# Side-chain changes in a minibinder against a bacterial sterol-binding protein

The target was a bacterial sterol-binding protein.

Target sequence: MVGQGAAETAGARPLRDLTKERLMGTPKSVFAKIDERLKADPAKTKEIDGVFKFEVTGANAGIWIVDCKNVAVTEGDGEAEVTITVGDDDLVAIDAEELDAMQAFMLGKVQVEGDMGLAMKLQQIL

Starting binder sequence: SEEKREELERLLENMEKTLRQFDRSIEEARNEGDEEELEALQEFYERYLERYEEVKEEIREEEER

Co-folded model of the target and the binder:
């Protein structure tokens, strides 16, 4: 379920390819990628020294904890120093590089509450 | 339109809350002597403030329509 379909052909796409894109474009897939990124360089991740809660809204709503202190991403509510609120479609668009994360923040599509100094380090994991 | 104006006003209210959070974090960074964090916070604060002023102008333009 995690990954991105890279094989593209010009013109119309088969119906099955559209189905793969829908499954890959989910909050769960986004947080799986984030978890991978955190674990690729654990020492760098721990330098962020923070715990982030993502409150995702929409049809695929959920809560994810991105724990840079313990290098773990878990699904479910928990304690965090920063809370990020974002719609599922916007989150997926940011992951797909179709929407710039800073622009989304400036447009109000991403709402941030808590330690703003810590929040700014999100760029290192998104 | 009234719908767009109301959306911008909600955004403005959230931006004001965010600006207050920036203020607190900047003060904390200054008190802790974290110069790297302080500089980054101030840079983002200035960019965010520019956007805030733009939203205020957009609201004025919508009120004139």
């Amino acid at each position: 379920m995690v990954g991105q379909g890279a094989a593209e052909t010009a013109g119309a796409r088969p119906l099955r390819d559209l189905t793969k894109e829908r499954l890959m474009g989910t909050p769960k897939s986004v947080f799986a990628k984030i978890d991978e990124r955190l674990k690729a360089d654990p020492a760098k991740t721990k330098e962020i020294d923070g715990v982030f809660k993502f409150e995702v809204t929409g049809a695929n709503a959920g809560i994810w904890i991105v724990d840079c202190k313990n290098v773990a991403v878990t699904e479910g509510d928990g304690e965090a120093e920063v809370t990020i609120t974002v719609g599922d479609d916007d989150l997926v668009a940011i992951d797909a590089e179709e929407l710039d994360a800073m622009q989304a923040f400036m447009l109000g599509k991403v709402q941030v509450e808590g330690d703003m100094g810590l929040a700014m380090k999100l760029q290192q994991i998104l | 339109s009234e719908e767009k104006r109301e959306e911008l006003e909600r955004l403005l209210e959230n931006m004001e809350k965010t600006l207050r959070q920036f203020d607190r974090s900047i003060e904390e960074a200054r008190n802790e002597g974290d110069e790297e964090e302080l500089e980054a916070l101030q840079e983002f604060y200035e960019r965010y403030l520019e956007r805030y002023e733009e939203v205020k102008e957009e609201i004025r333009e919508e009120e004139e329509r």

All structures and effects on binding were computed, not measured.

## The polar edge and the methionine patch

The first candidate changed binder Glu28 to Arg, at a helix 1 position with no steady target contact. The modelled interface improved, and this design became the parent sequence. Arg28 formed a salt bridge with Asp115 in a target loop. The gain may have come from that pairing or from removing a negative charge near the aspartate.

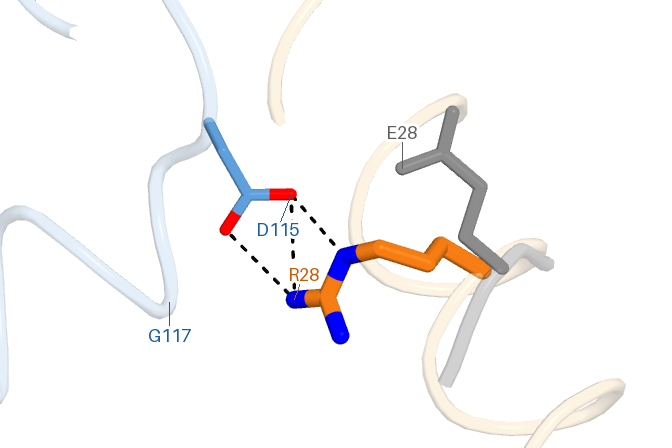
Glu28 to Arg beside target Asp115 and Gly117, with the old side chain gray, the new one orange and target residues blue. Only one of the repeated predictions is pictured each time, with dashes for its possible hydrogen bonds; some don't hold up in repeat predictions, and the text doesn't count them.

On helix 2, binder Leu41 lay against target Met116, Gly117 and Met120. Changing Leu41 to Val made the modelled interface deteriorate sharply, so leucine was kept. Valine only grazed target Gly117 and Met120, and new contacts elsewhere did not compensate. It was probably too short to fill the space beside the methionines.

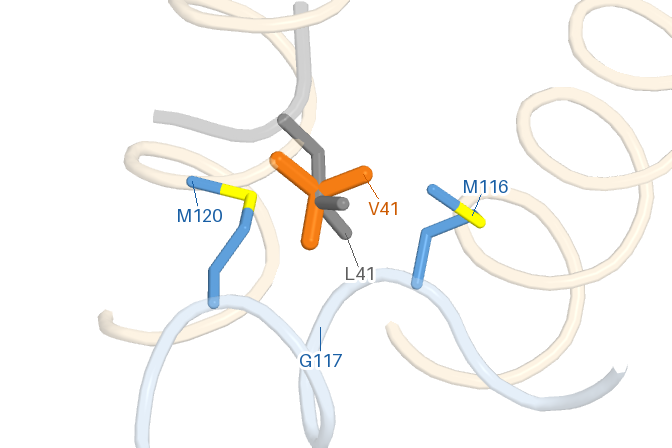
Leu41 to Val, with target Met116, Gly117 and Met120.

The next candidate changed binder Leu41 to Ile, facing the same patch. The modelled interface was essentially unchanged, and the parent sequence stood. Isoleucine packed only against target Gly117, so the contacts do not explain why it fared better than valine. Retaining leucine's nonpolar volume may have been enough.

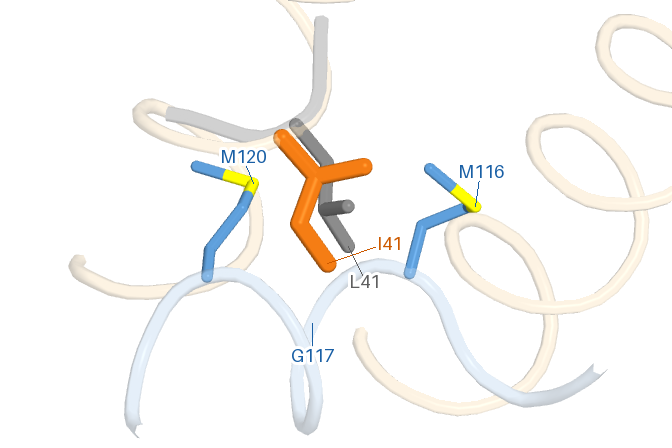
Leu41 to Ile, with target Met116, Gly117 and Met120.

Binder Gln21 to Ser shortened a helix 1 residue that hydrogen-bonded to the backbone of target Val112 and Gly114 and touched Glu113 and Met116. This improved the modelled interface and was carried forward. Serine kept the Gly114 bond and the packing, while binder Thr18 took over the bond to target Val112 and binder Asn14 gained a backbone hydrogen bond with target Gln111. Binder Lys17 lost its salt bridge to target Glu113. The smaller side chain plausibly let the helix settle against the target strand.

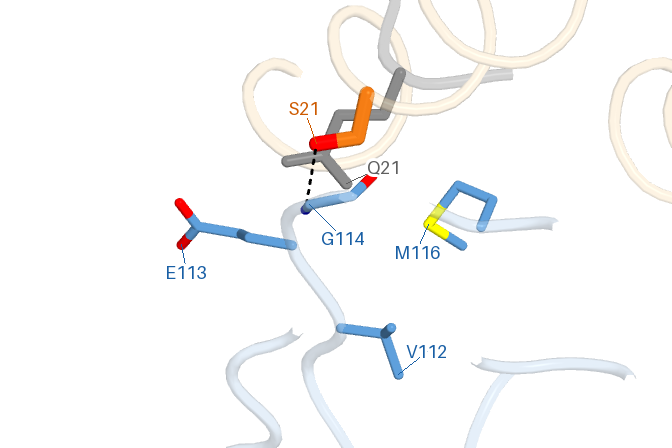
Gln21 to Ser, with target Val112, Glu113, Gly114 and Met116.

On helix 2, binder Ala40 to Gly removed a methyl group that rested on target Met120. The modelled interface held steady, and alanine was retained. Glycine scarcely reached the methionine, suggesting that this small contact contributed little.

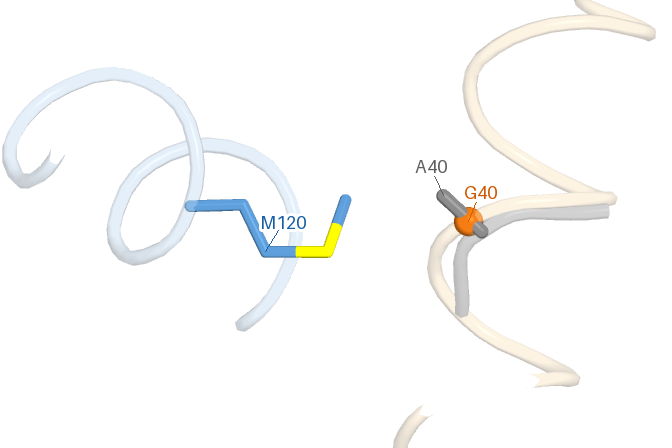
Ala40 to Gly, with target Met120.

## The nonpolar center and its flanks

One candidate combined binder Lys17 to Arg with Phe44 to Leu. The lysine, on helix 1, had touched target Glu113, and the phenylalanine, on helix 2, had packed against target Met102 and Met120. The modelled interface improved, and both changes entered the parent sequence. Arg17 formed a salt bridge with target Glu113, while Leu44 kept the methionine contacts and added target Phe105. Either charge pairing or a better nonpolar fit could account for the gain, since neither change was tested alone.

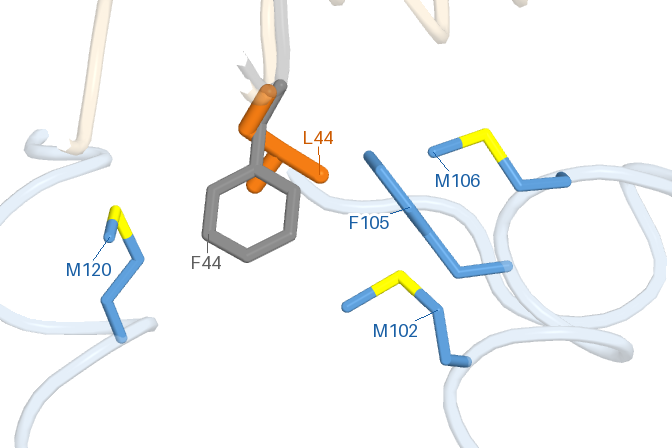
Phe44 to Leu, with target Met102, Phe105, Met106 and Met120.

Binder Ala40 to Gly was tried again in this parent sequence, where alanine only brushed target Met120. No appreciable difference appeared in the modelled interface, and the change was dropped. Glycine made the same marginal contact, and binder Leu11 drifted off target Gly108, apparently at little cost.

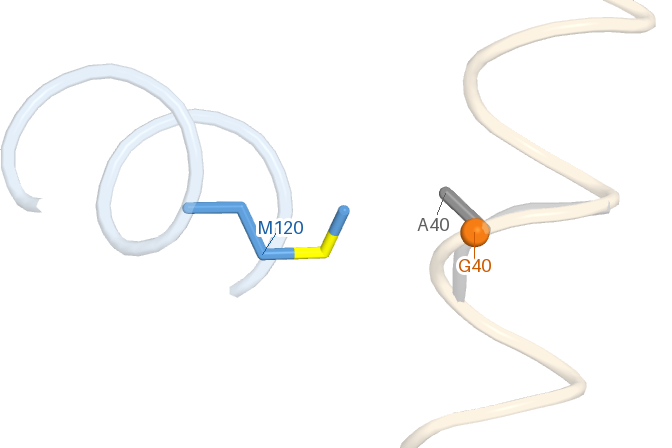
Ala40 to Gly in the updated parent sequence, with target Met120.

Binder Phe22 to Tyr added a hydroxyl to a helix 1 ring that sat against target Phe105 and Met116. The modelled interface stayed about the same, so phenylalanine remained. Tyrosine kept those partners, although binder Leu11, Leu44 and Arg51 lost some packing. The shared aromatic ring probably supplied what this position needed.

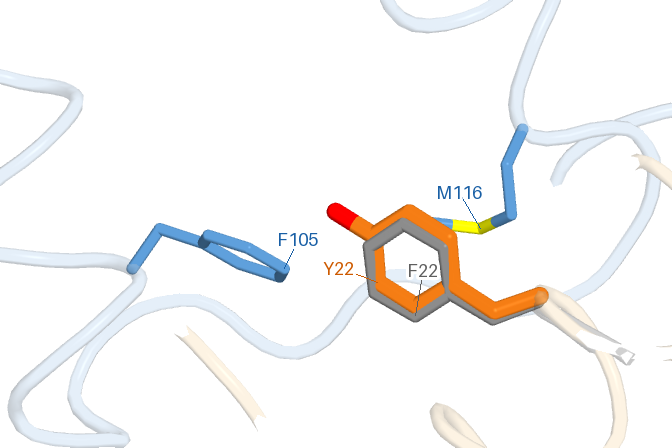
Phe22 to Tyr, with target Phe105 and Met116.

Binder Leu44 to Ile and Tyr48 to Asn were made together on helix 2. Leucine had contacted target Met102, Phe105 and Met120, and tyrosine had covered target Phe105 and Met106. The modelled interface deteriorated severely, and neither change was kept. Ile44 reached only Met120 and Asn48 only Phe105, while binder Leu11 and Arg51 also lost packing. Reduced coverage of the nonpolar target helix was the likely cause, though the loss could not be assigned to either change.

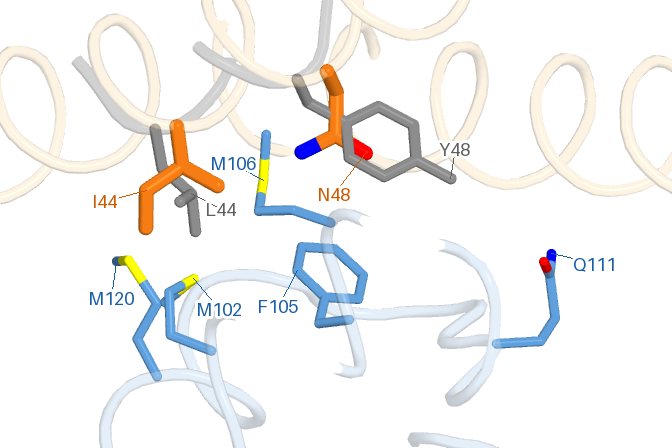
Leu44 to Ile and Tyr48 to Asn, with target Met102, Phe105, Met106, Gln111 and Met120.

Farther along helix 2, binder Arg51 lay against target Met106 and hydrogen-bonded to its backbone. With Arg51 to Trp, the modelled interface deteriorated, and arginine stayed. Tryptophan preserved the packing but not the hydrogen bond, perhaps because its rigid ring could not place a donor where the flexible arginine did.

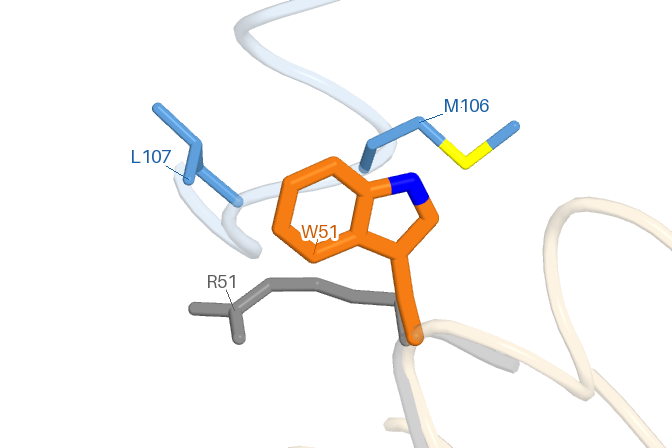
Arg51 to Trp, with target Met106 and Leu107.

## The target's strand, acidic loop and exposed backbone

Binder Arg28 to Leu replaced the residue that paired with target Asp115. The modelled interface neither improved nor deteriorated noticeably, and the parent sequence kept arginine. Leucine had no steady target contact, and binder Glu37 no longer sat near the like charge of Asp115. The salt bridge thus seemed dispensable, and the earlier gain at this position may have owed more to removing glutamate.

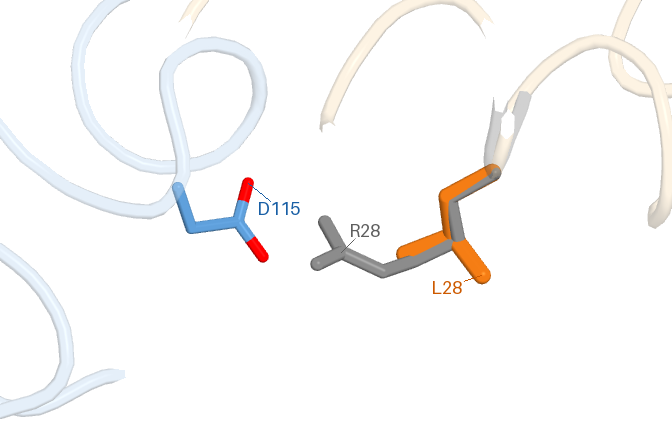
Arg28 to Leu, with target Asp115.

Binder Thr18, on helix 1, touched target Phe105 and hydrogen-bonded to target Gln111 and the Val112 backbone. Changing Thr18 to Met caused a large deterioration in the modelled interface, and threonine was retained. Methionine packed against target Phe105, Gln111, Val112 and Met116 but made none of those bonds. Binder Asn14 also lost its bond to Gln111, and binder Arg17 its salt bridge to target Glu113. Broader packing apparently could not replace this polar network.

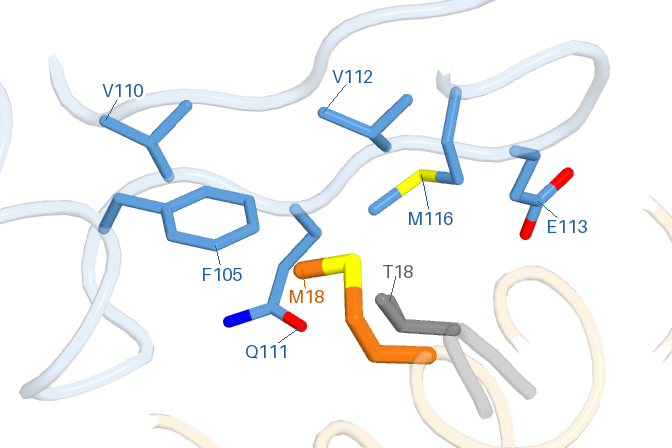
Thr18 to Met, with target Phe105, Val110, Gln111, Val112, Glu113 and Met116.

Binder Arg51 to Tyr returned to the residue that engaged target Met106 through packing and a hydrogen bond to its backbone. The modelled interface deteriorated, leaving the parent sequence in place. Like tryptophan, tyrosine touched the methionine without bonding to it, which strengthened the inference that the hydrogen bond mattered.

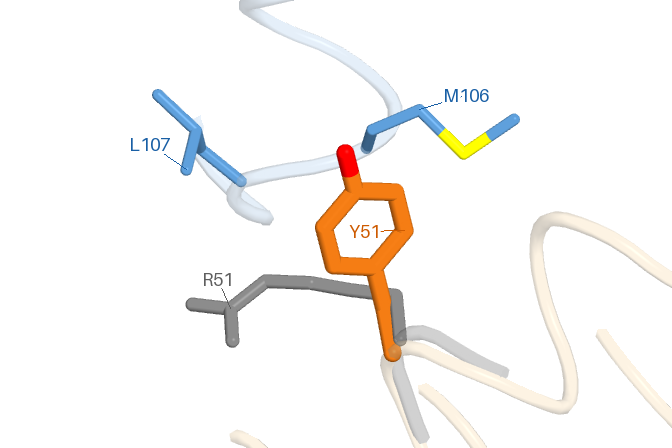
Arg51 to Tyr, with target Met106 and Leu107.

Another candidate paired binder Ser25 to Asp with Ala40 to Asp. The serine, on helix 1, had touched target Met116 and hydrogen-bonded to its backbone, whereas the alanine only skimmed target Met120. The modelled interface deteriorated greatly, and both changes were discarded. Asp25 kept serine's contacts but pressed a negative charge against target Asp115, while Asp40 remained at the margin. Repulsion at position 25 was a plausible cause, although an effect of Asp40 could not be excluded.

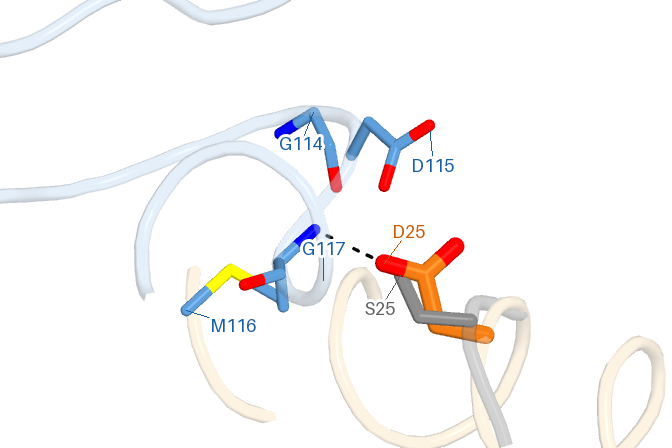
Ser25 to Asp, with target Gly114, Asp115, Met116 and Gly117.

## The methionine patch and the periphery of helix 1

Binder Arg17 to His was combined with Leu41 to Tyr. Arginine had formed the salt bridge to target Glu113, and leucine had rested on target Met116 and Met120. A steep deterioration of the modelled interface followed, and the candidate was set aside. His17 touched target Gln111 instead of Glu113, while Tyr41 packed against target Met116 and Gly117 and bonded to the Gly117 backbone. Helix 1 gained contacts at target Gly108 and Lys109, but binder Asn14 and Thr18 lost their bonds to Gln111. This suggested a shift of the binder, to which either change could have contributed.

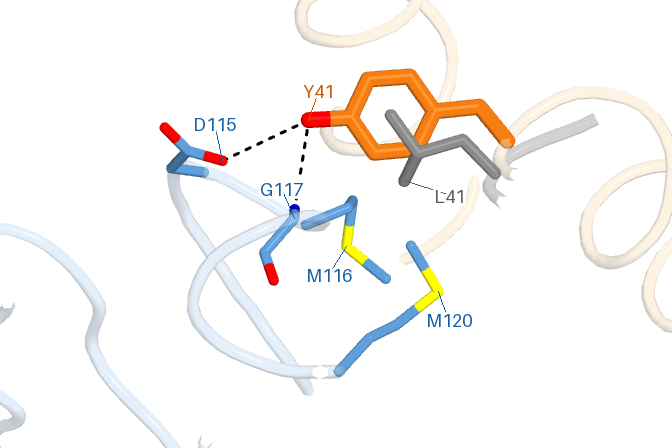
Leu41 to Tyr, with target Asp115, Met116, Gly117 and Met120.

Binder Leu41 to Phe, made alone, replaced the same leucine on target Met116 and Met120. The modelled interface deteriorated sharply, and leucine was kept. Phenylalanine touched both methionines and Gly117, yet binder Asn14 and Thr18 again lost their bonds to target Gln111, and binder Arg51 lost its packing on target Met106. A ring at position 41 therefore seemed bulky enough by itself to disturb distant contacts.

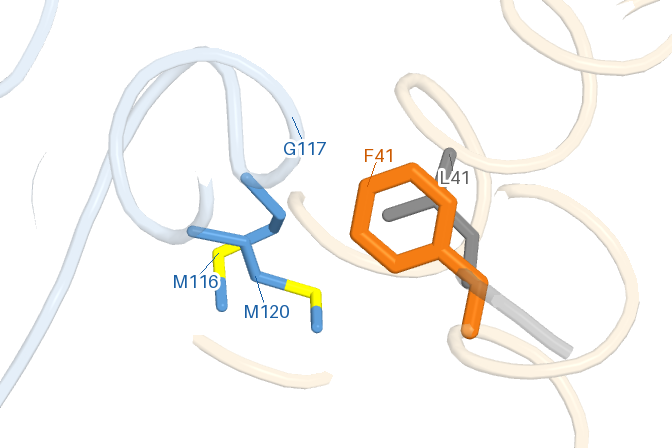
Leu41 to Phe, with target Met116, Gly117 and Met120.

Binder Glu13 to Ala altered a helix 1 residue with no persistent target contact. The modelled interface was effectively unchanged, and the change was not adopted. Alanine made no steady contact either, consistent with a position outside the interface.

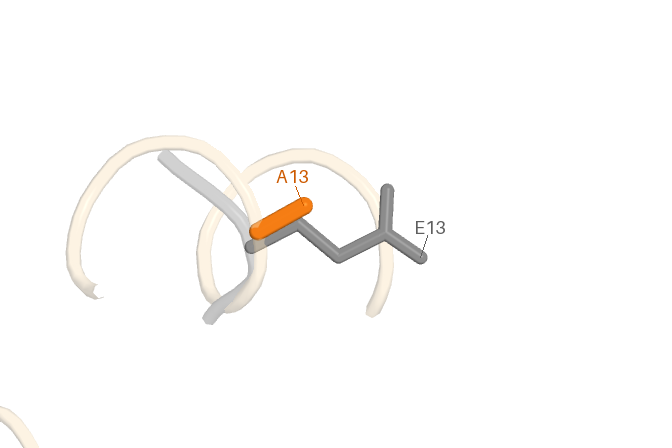
Glu13 to Ala, with no target residue close enough to be drawn.

## The whole interface

The best design carried Lys17 to Arg, Gln21 to Ser, Glu28 to Arg and Phe44 to Leu. Its modelled interface was greatly improved over that of the starting design and was predicted with confidence.

Final binder sequence: SEEKREELERLLENMERTLRSFDRSIERARNEGDEEELEALQELYERYLERYEEVKEEIREEEER

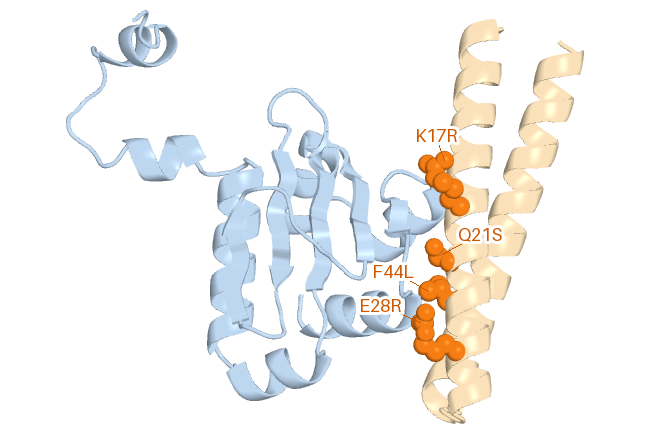
The final complex, with the target pale blue, the binder pale orange and the side chains that differ from the start shown as orange spheres.

The predictions favored nonpolar coverage of target Met102, Phe105, Met106, Met116 and Met120. On the binder, this meant an aromatic ring at position 22, Leu44 together with Tyr48, and leucine or isoleucine at position 41. Size appeared critical at 41, where both the smaller valine and the larger phenylalanine were strongly disfavored.

Along target Gln111 to Met116, the predictions favored small hydrogen-bonding side chains, namely binder Thr18, Ser21 and Ser25, each of which reached the target backbone. At binder position 51, arginine bonded to the backbone of target Met106 and was preferred to tryptophan or tyrosine. Trading a hydrogen bond for bulk was disfavored at both 18 and 51.

Near target Glu113 and Asp115, the predictions favored keeping acidic side chains off the facing side of helix 1. Binder Arg17 complemented Glu113, although its contribution was never isolated, and position 28 accepted arginine or leucine. They argued against glutamate at 28 and, less certainly, against aspartate at 25.